Side-chain replacements in an antibody against a phage helix-turn-helix protein

Our target is a helix-turn-helix DNA binding domain protein from unclassified Caudoviricetes.

Target sequence: MAKHTIRGFQEDKALLLVETIAKKTGDRIDAGRVHYLMMKHGIVSDITYWRRVEDVLSDLGYDYDEILEVAQ

Starting antibody Fv, numbered sequentially along each chain: VH: QVQLVESGGGVVQPGRSLRLSCAASGFTFSKNHMHWVRQAPGKGLEWVAVIWRHYGSTYSVDSVKGRFTISRDNSKNTLFLQMNSLRAEDTAVYYCAKQIRAIRTAHAMDVWGQGTTVTVSS VL: QSVLTQPPSVSAAPGQKVTISCSGSSSIDGYAGFSWYQQLPGTAPKLLIYDNNKRLSGIPDRFSGSKSGTSTTLGITGLQTGDEADYYCGTWDINRSQMVFGGGTKLTVL

Every structure and binding outcome here is computed rather than measured.

We begin with heavy-chain Tyr59Phe and Arg104Tyr. This variant is predicted to engage the target far less strongly than the starting design, which remains the current lead. In that design, heavy-chain Tyr59 in CDR-H2 hydrogen bonds to target Arg52 and Asp55, while heavy-chain Arg104 in CDR-H3 bonds to the backbone of target Leu60 and rests against Tyr62. The replacements remove a hydroxyl and a positive charge. Either could matter, but the variant cannot be placed reliably on the target, so we have no new contacts to inspect.

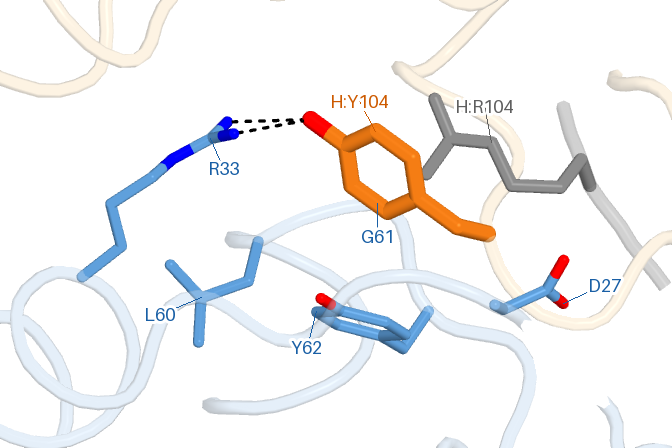
Heavy-chain Arg104Tyr, with the old side chain in gray, the new one in orange, and target Asp27, Arg33, Leu60, Gly61 and Tyr62 in blue. Here and below, any dashes link polar atoms that lie close in one sampled model; a bond that most other predictions lack is treated as absent in the text.

Next, heavy-chain Arg104Ile comes with light-chain Ile94Leu. In this variant, the binder's modelled hold is much weaker, and neither replacement stays. In the current lead, light-chain Ile94 in CDR-L3 touches target Asp59 and makes a backbone hydrogen bond to Lys40. Again there is no trustworthy structure for the variant. Leucine is a mild change, so we might suspect the loss of arginine, though the pair cannot establish that.

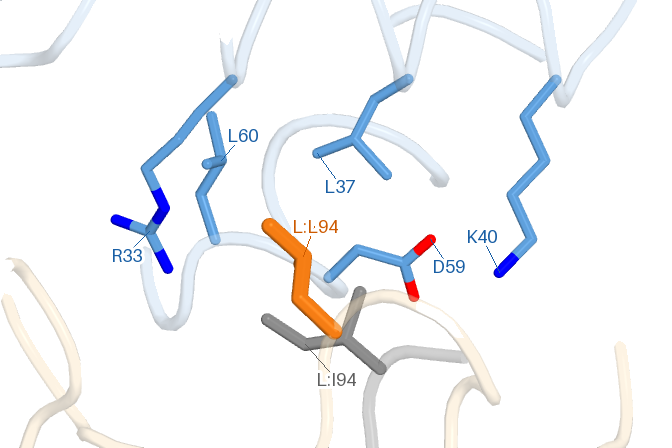
Light-chain Ile94Leu near target Arg33, Leu37, Lys40 and Asp59.

Now take heavy-chain Ile103Phe alone. By prediction, this variant probably binds less strongly, so isoleucine stays. At this CDR-H3 position, isoleucine nestles against target Thr25, Glu66 and Ile67. Phenylalanine keeps the backbone bond to target Asp63 but loses Ile67. Elsewhere, heavy-chain His54 loses its backbone bond to target Glu54, and heavy-chain Arg101 gains a salt bridge to target Glu66. The large, flat ring may fit here less comfortably than a branched side chain.

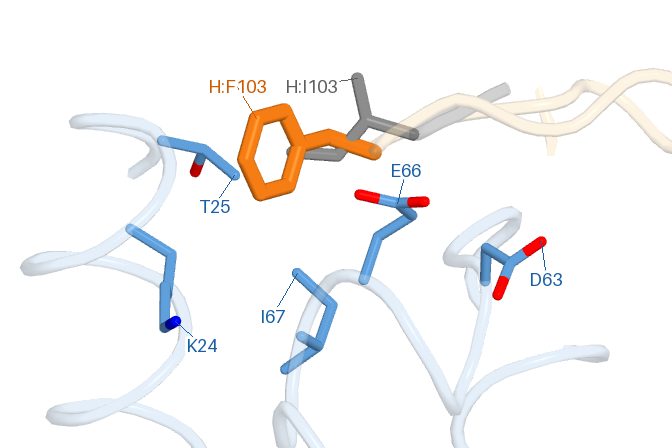
Heavy-chain Ile103Phe among target Thr25, Asp63, Glu66 and Ile67.

We move to CDR-H2 with heavy-chain Trp52Arg. This variant is predicted to engage the target more strongly than the current lead, and takes its place. Tryptophan lies against target Glu54 and Ser58 and hydrogen bonds to Asp55. Arginine keeps the Glu54 contact and forms a salt bridge with Asp55. Meanwhile, heavy-chain Arg101 pairs with target Glu66, and heavy-chain Ile103 slips off target Thr25 and Ile67. A plausible reading is that this acidic stretch of helix prefers a flexible, polar neighbour to a bulky ring.

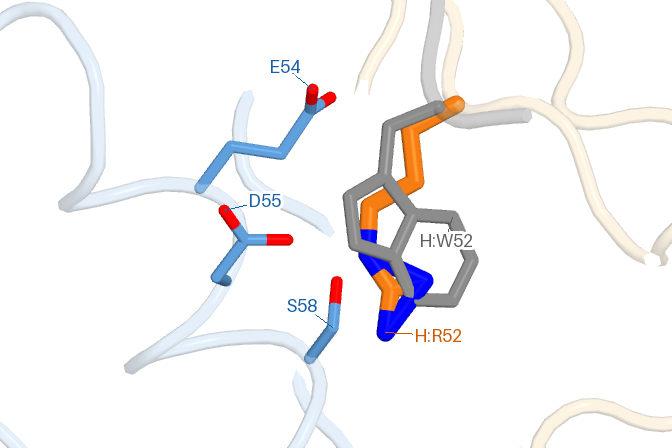
Heavy-chain Trp52Arg facing target Glu54, Asp55 and Ser58.

On that background come heavy-chain Arg101Lys and Arg104Asn, both in CDR-H3. Here the computed hold on the target is far weaker, so both arginines remain. Arg101 forms salt bridges with target Asp63 and Glu66, whereas lysine reaches only Asp63. Asparagine at 104 still touches target Tyr62, but trades the Leu60 backbone bond for a hydrogen bond to Asp27. Arginine's broad, charged tip may suit these acidic surroundings better, although we cannot divide the loss between the two positions.

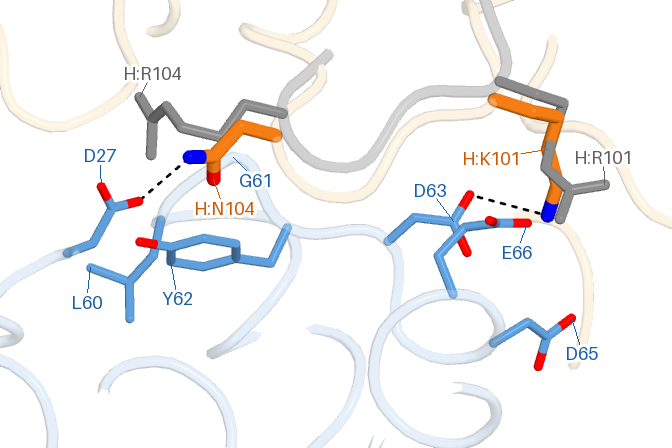
Heavy-chain Arg101Lys and Arg104Asn with target Asp27, Leu60, Tyr62, Asp63, Asp65 and Glu66.

What about heavy-chain Arg52Asn? This variant is expected to bind about as strongly as the current lead, which we keep. Asparagine offers target Asp55 a neutral hydrogen bond in place of the salt bridge, and heavy-chain Ile103 regains target Thr25 and Ile67. Positive charge therefore seems optional at heavy-chain position 52, and the earlier gain may owe more to exchanging tryptophan for something polar.

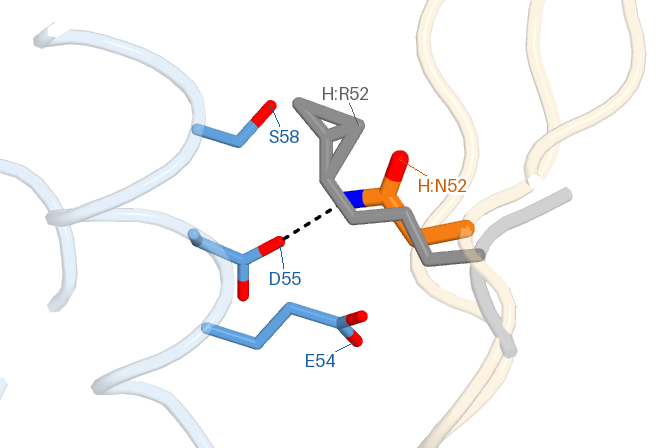
Heavy-chain Arg52Asn beside target Glu54, Asp55 and Ser58.

Consider heavy-chain Tyr55Phe with His107Asn. The variant is predicted to engage the target more strongly, and it becomes the current lead. In CDR-H2, phenylalanine rests on target Trp50 and Arg51 as tyrosine does. In CDR-H3, asparagine preserves histidine's hydrogen bond to the backbone of target Ser58 without pressing against that residue. Elsewhere, heavy-chain Arg101 gains a salt bridge to target Asp65, and light-chain Trp92 settles against target Asp59. The replaced residues add no contacts themselves, so the benefit may be indirect, and neither can claim it alone.

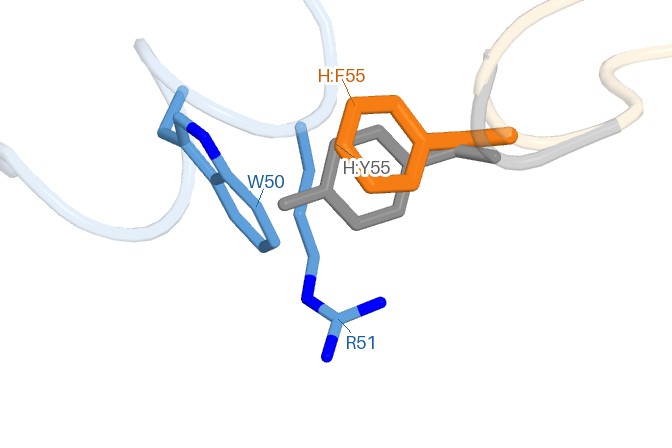
Heavy-chain Tyr55Phe next to target Trp50 and Arg51.

Turning to CDR-L3, we have light-chain Trp92Arg. In this variant, the predicted hold is much weaker, and tryptophan stays. Tryptophan both touches and hydrogen bonds to target Asp59. Arginine makes a salt bridge there and also touches Ser58, which sounds attractive. However, as the CDR-H2 contacts rearrange, heavy-chain His54 and Ser57 lose hydrogen bonds to target Glu54 and Asp55, respectively. Perhaps the rigid ring supports the wider interface in a way that a matching charge cannot.

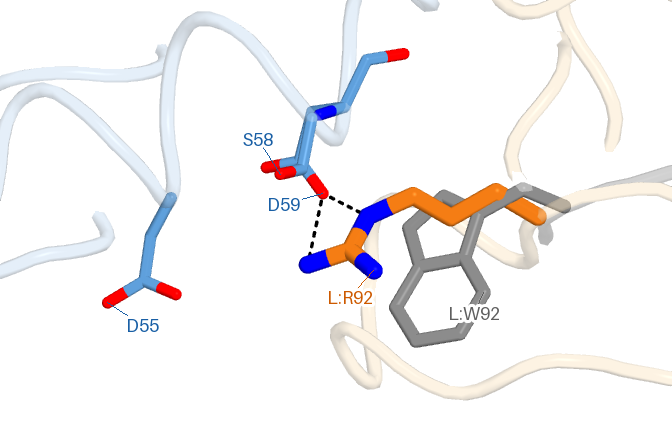
Light-chain Trp92Arg with target Asp55, Ser58 and Asp59.

Now heavy-chain Arg104Tyr is paired with light-chain Ala32Val. By computation, this variant probably binds far less strongly, and we keep neither replacement. Tyrosine retains the backbone bond to target Leu60 and lies along Leu60, Gly61 and Tyr62. Valine in CDR-L1, like alanine, only grazes the target. These contacts do little to explain the drop, although heavy-chain Arg101 does lose its salt bridge to target Asp65. Every variant so far that lacks heavy-chain Arg104 fares poorly, which hints that its charge matters, but each also carries another replacement.

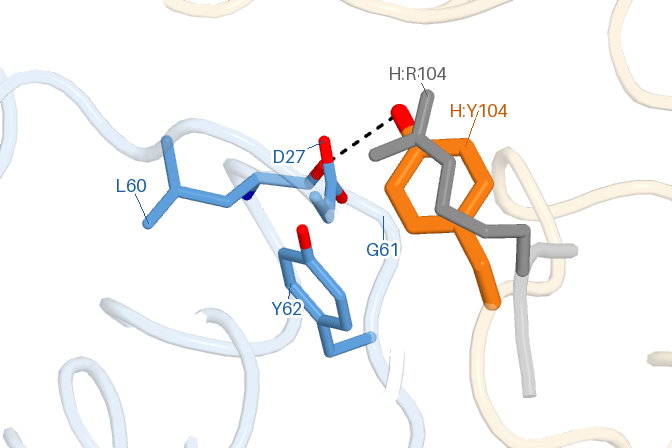
Heavy-chain Arg104Tyr alongside target Asp27, Leu60, Gly61 and Tyr62.

Next are heavy-chain Arg53Ser and Thr105Asn. This variant is modelled as engaging the target more strongly than the current lead, and both replacements carry forward. In CDR-H2, serine gives up arginine's salt bridge to target Asp65 and hydrogen bonds to Glu54, which also gains a bond from heavy-chain His54. In CDR-H3, asparagine keeps the backbone pairing with target Gly61 and adds a side-chain bond to that same backbone. Short polar groups appear to fit both sites, though their contributions cannot be separated.

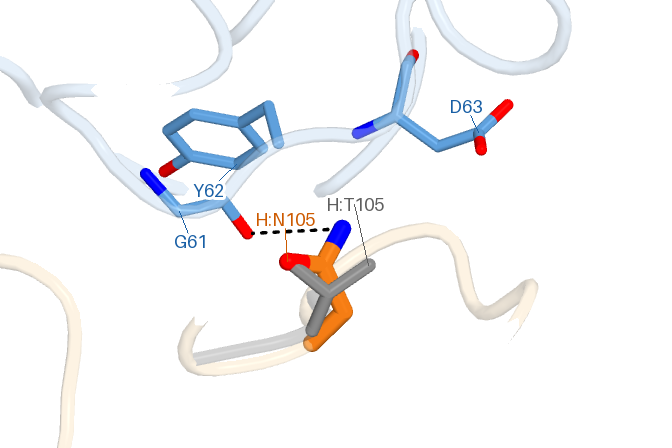
Heavy-chain Thr105Asn near target Gly61, Tyr62 and Asp63.

We come to light-chain Tyr31His and Ile94Pro. The binder's predicted hold is essentially unchanged, so the current lead stands. In CDR-L1, tyrosine contacts target Ile29, Arg33 and Leu60, while histidine loses Arg33 and hydrogen bonds to Tyr62. Proline preserves isoleucine's contacts with target Lys40 and Asp59. Notice that heavy-chain Arg104 swaps its bond to target Leu60 for a salt bridge with Asp27, suggesting that it can be useful in more than one arrangement.

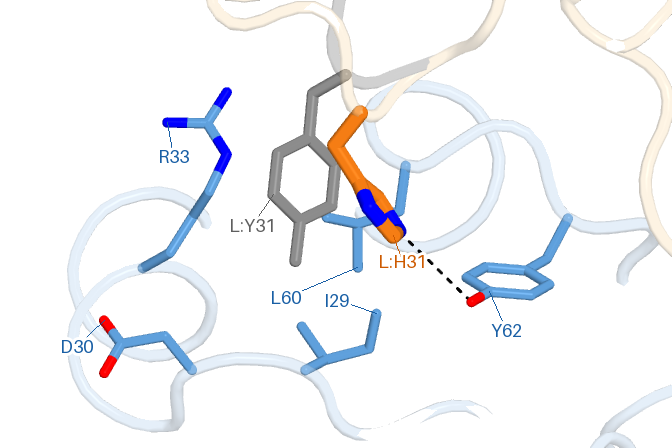
Light-chain Tyr31His among target Ile29, Arg33, Leu60 and Tyr62.

Take light-chain Asn95Leu, in CDR-L3. This variant is expected to bind about as strongly as the current lead, and it is not kept. Asparagine only brushes target Tyr36 and Lys40, and leucine only brushes Tyr36. With so little contact, polarity seems to make little difference.

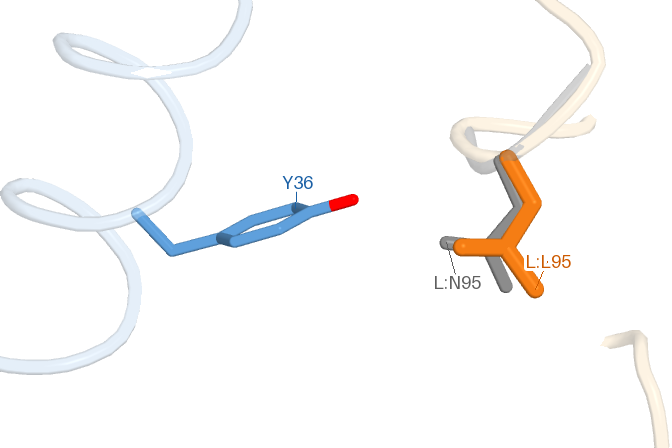
Light-chain Asn95Leu beside target Tyr36.

Now we have heavy-chain Arg52Gln with light-chain Trp92Tyr. The variant is predicted to engage the target about as strongly as the current lead, which stays. By this stage, heavy-chain Arg52 simply rests against target Ser58. Glutamine hydrogen bonds to that serine and touches target Glu54 and Asp55. The light-chain tyrosine reproduces tryptophan's packing and hydrogen bond with target Asp59. This fits the idea that the heavy-chain site accepts various polar residues, while the light-chain site prefers an aromatic hydrogen bond donor.

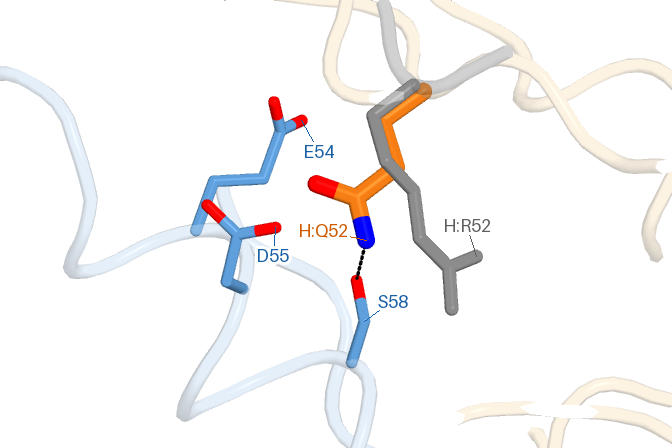
Heavy-chain Arg52Gln facing target Glu54, Asp55 and Ser58.

Another variant combines heavy-chain Lys31Leu and light-chain Ile94Trp. Its computed hold is about the same, and neither replacement carries forward. In CDR-H1, leucine loses lysine's contact with target Gln72 and scarcely reaches Asp65. Tryptophan keeps isoleucine's contacts and spreads onto target Arg33, Tyr36 and Leu37, but light-chain Tyr31 leaves target Ile29, and heavy-chain Asn105 loses its side-chain bond to target Gly61. The gains and losses may cancel.

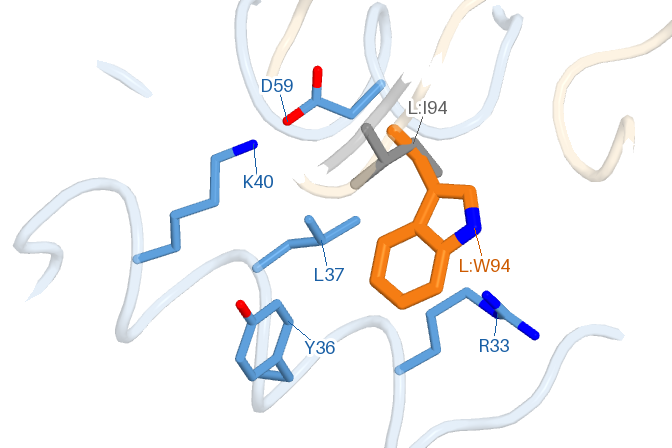
Light-chain Ile94Trp with target Arg33, Tyr36, Leu37, Lys40 and Asp59.

Consider heavy-chain Phe55Ser. By prediction, this variant probably binds about as strongly as the current lead, so phenylalanine stays. Serine gives up the ring's contact with target Trp50 and Arg51 and instead hydrogen bonds to Glu54 and Asp55, while heavy-chain His54 loses a bond to target Glu54. Polar bonding can apparently stand in for aromatic packing here.

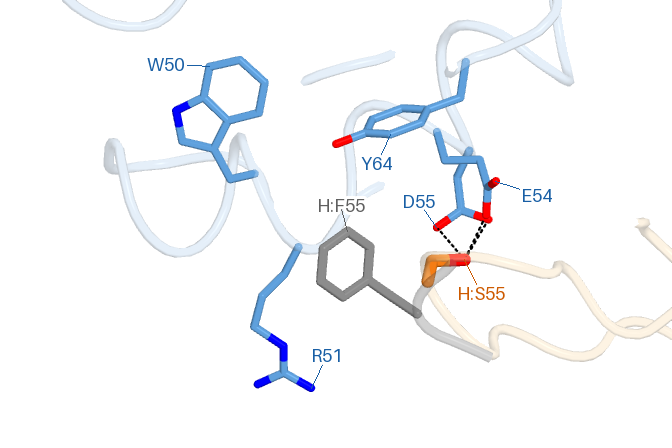
Heavy-chain Phe55Ser near target Trp50, Arg51, Glu54 and Asp55.

The best-ranked design of the series carries heavy-chain Trp52Arg, Arg53Ser, Tyr55Phe, Thr105Asn and His107Asn, with the light chain unchanged. It is predicted to bind far more strongly than the starting design, and its interface is modelled with confidence.

Final sequence: VH: QVQLVESGGGVVQPGRSLRLSCAASGFTFSKNHMHWVRQAPGKGLEWVAVIRSHFGSTYSVDSVKGRFTISRDNSKNTLFLQMNSLRAEDTAVYYCAKQIRAIRNANAMDVWGQGTTVTVSS VL: QSVLTQPPSVSAAPGQKVTISCSGSSSIDGYAGFSWYQQLPGTAPKLLIYDNNKRLSGIPDRFSGSKSGTSTTLGITGLQTGDEADYYCGTWDINRSQMVFGGGTKLTVL

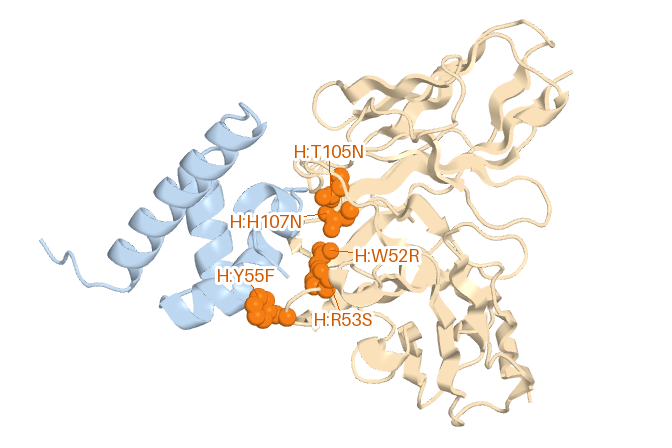
The whole final complex, with the target in pale blue, the binder in pale orange, and side chains that differ from the start as orange spheres.

So what does this target want? Around its loop from Gly61 to Asp63 and the adjoining helix, the predictions favor a positively charged CDR-H3. That means heavy-chain Arg101 facing target Asp63 and Asp65, a branched hydrophobic residue at heavy-chain 103, and arginine at heavy-chain 104. Asparagines at heavy-chain 105 and 107 suit the target backbone, though each was tested only in a pair.

Along target Glu54, Asp55 and Ser58, the predictions favor polar residues at heavy-chain 52 and 53, supported by hydrogen bonds from heavy-chain His54, Ser57 and Tyr59. Opposite target Asp59, they favor an aromatic hydrogen bond donor at light-chain 92. Heavy-chain 31 and 55 and light-chain 31, 94 and 95 appear more forgiving.

The choices to avoid, on these predictions, are tryptophan at heavy-chain 52, phenylalanine at heavy-chain 103, arginine at light-chain 92 and, most likely, the loss of heavy-chain Arg104. Even on this acidic surface, a new salt bridge seems to help only where the side chain also fits.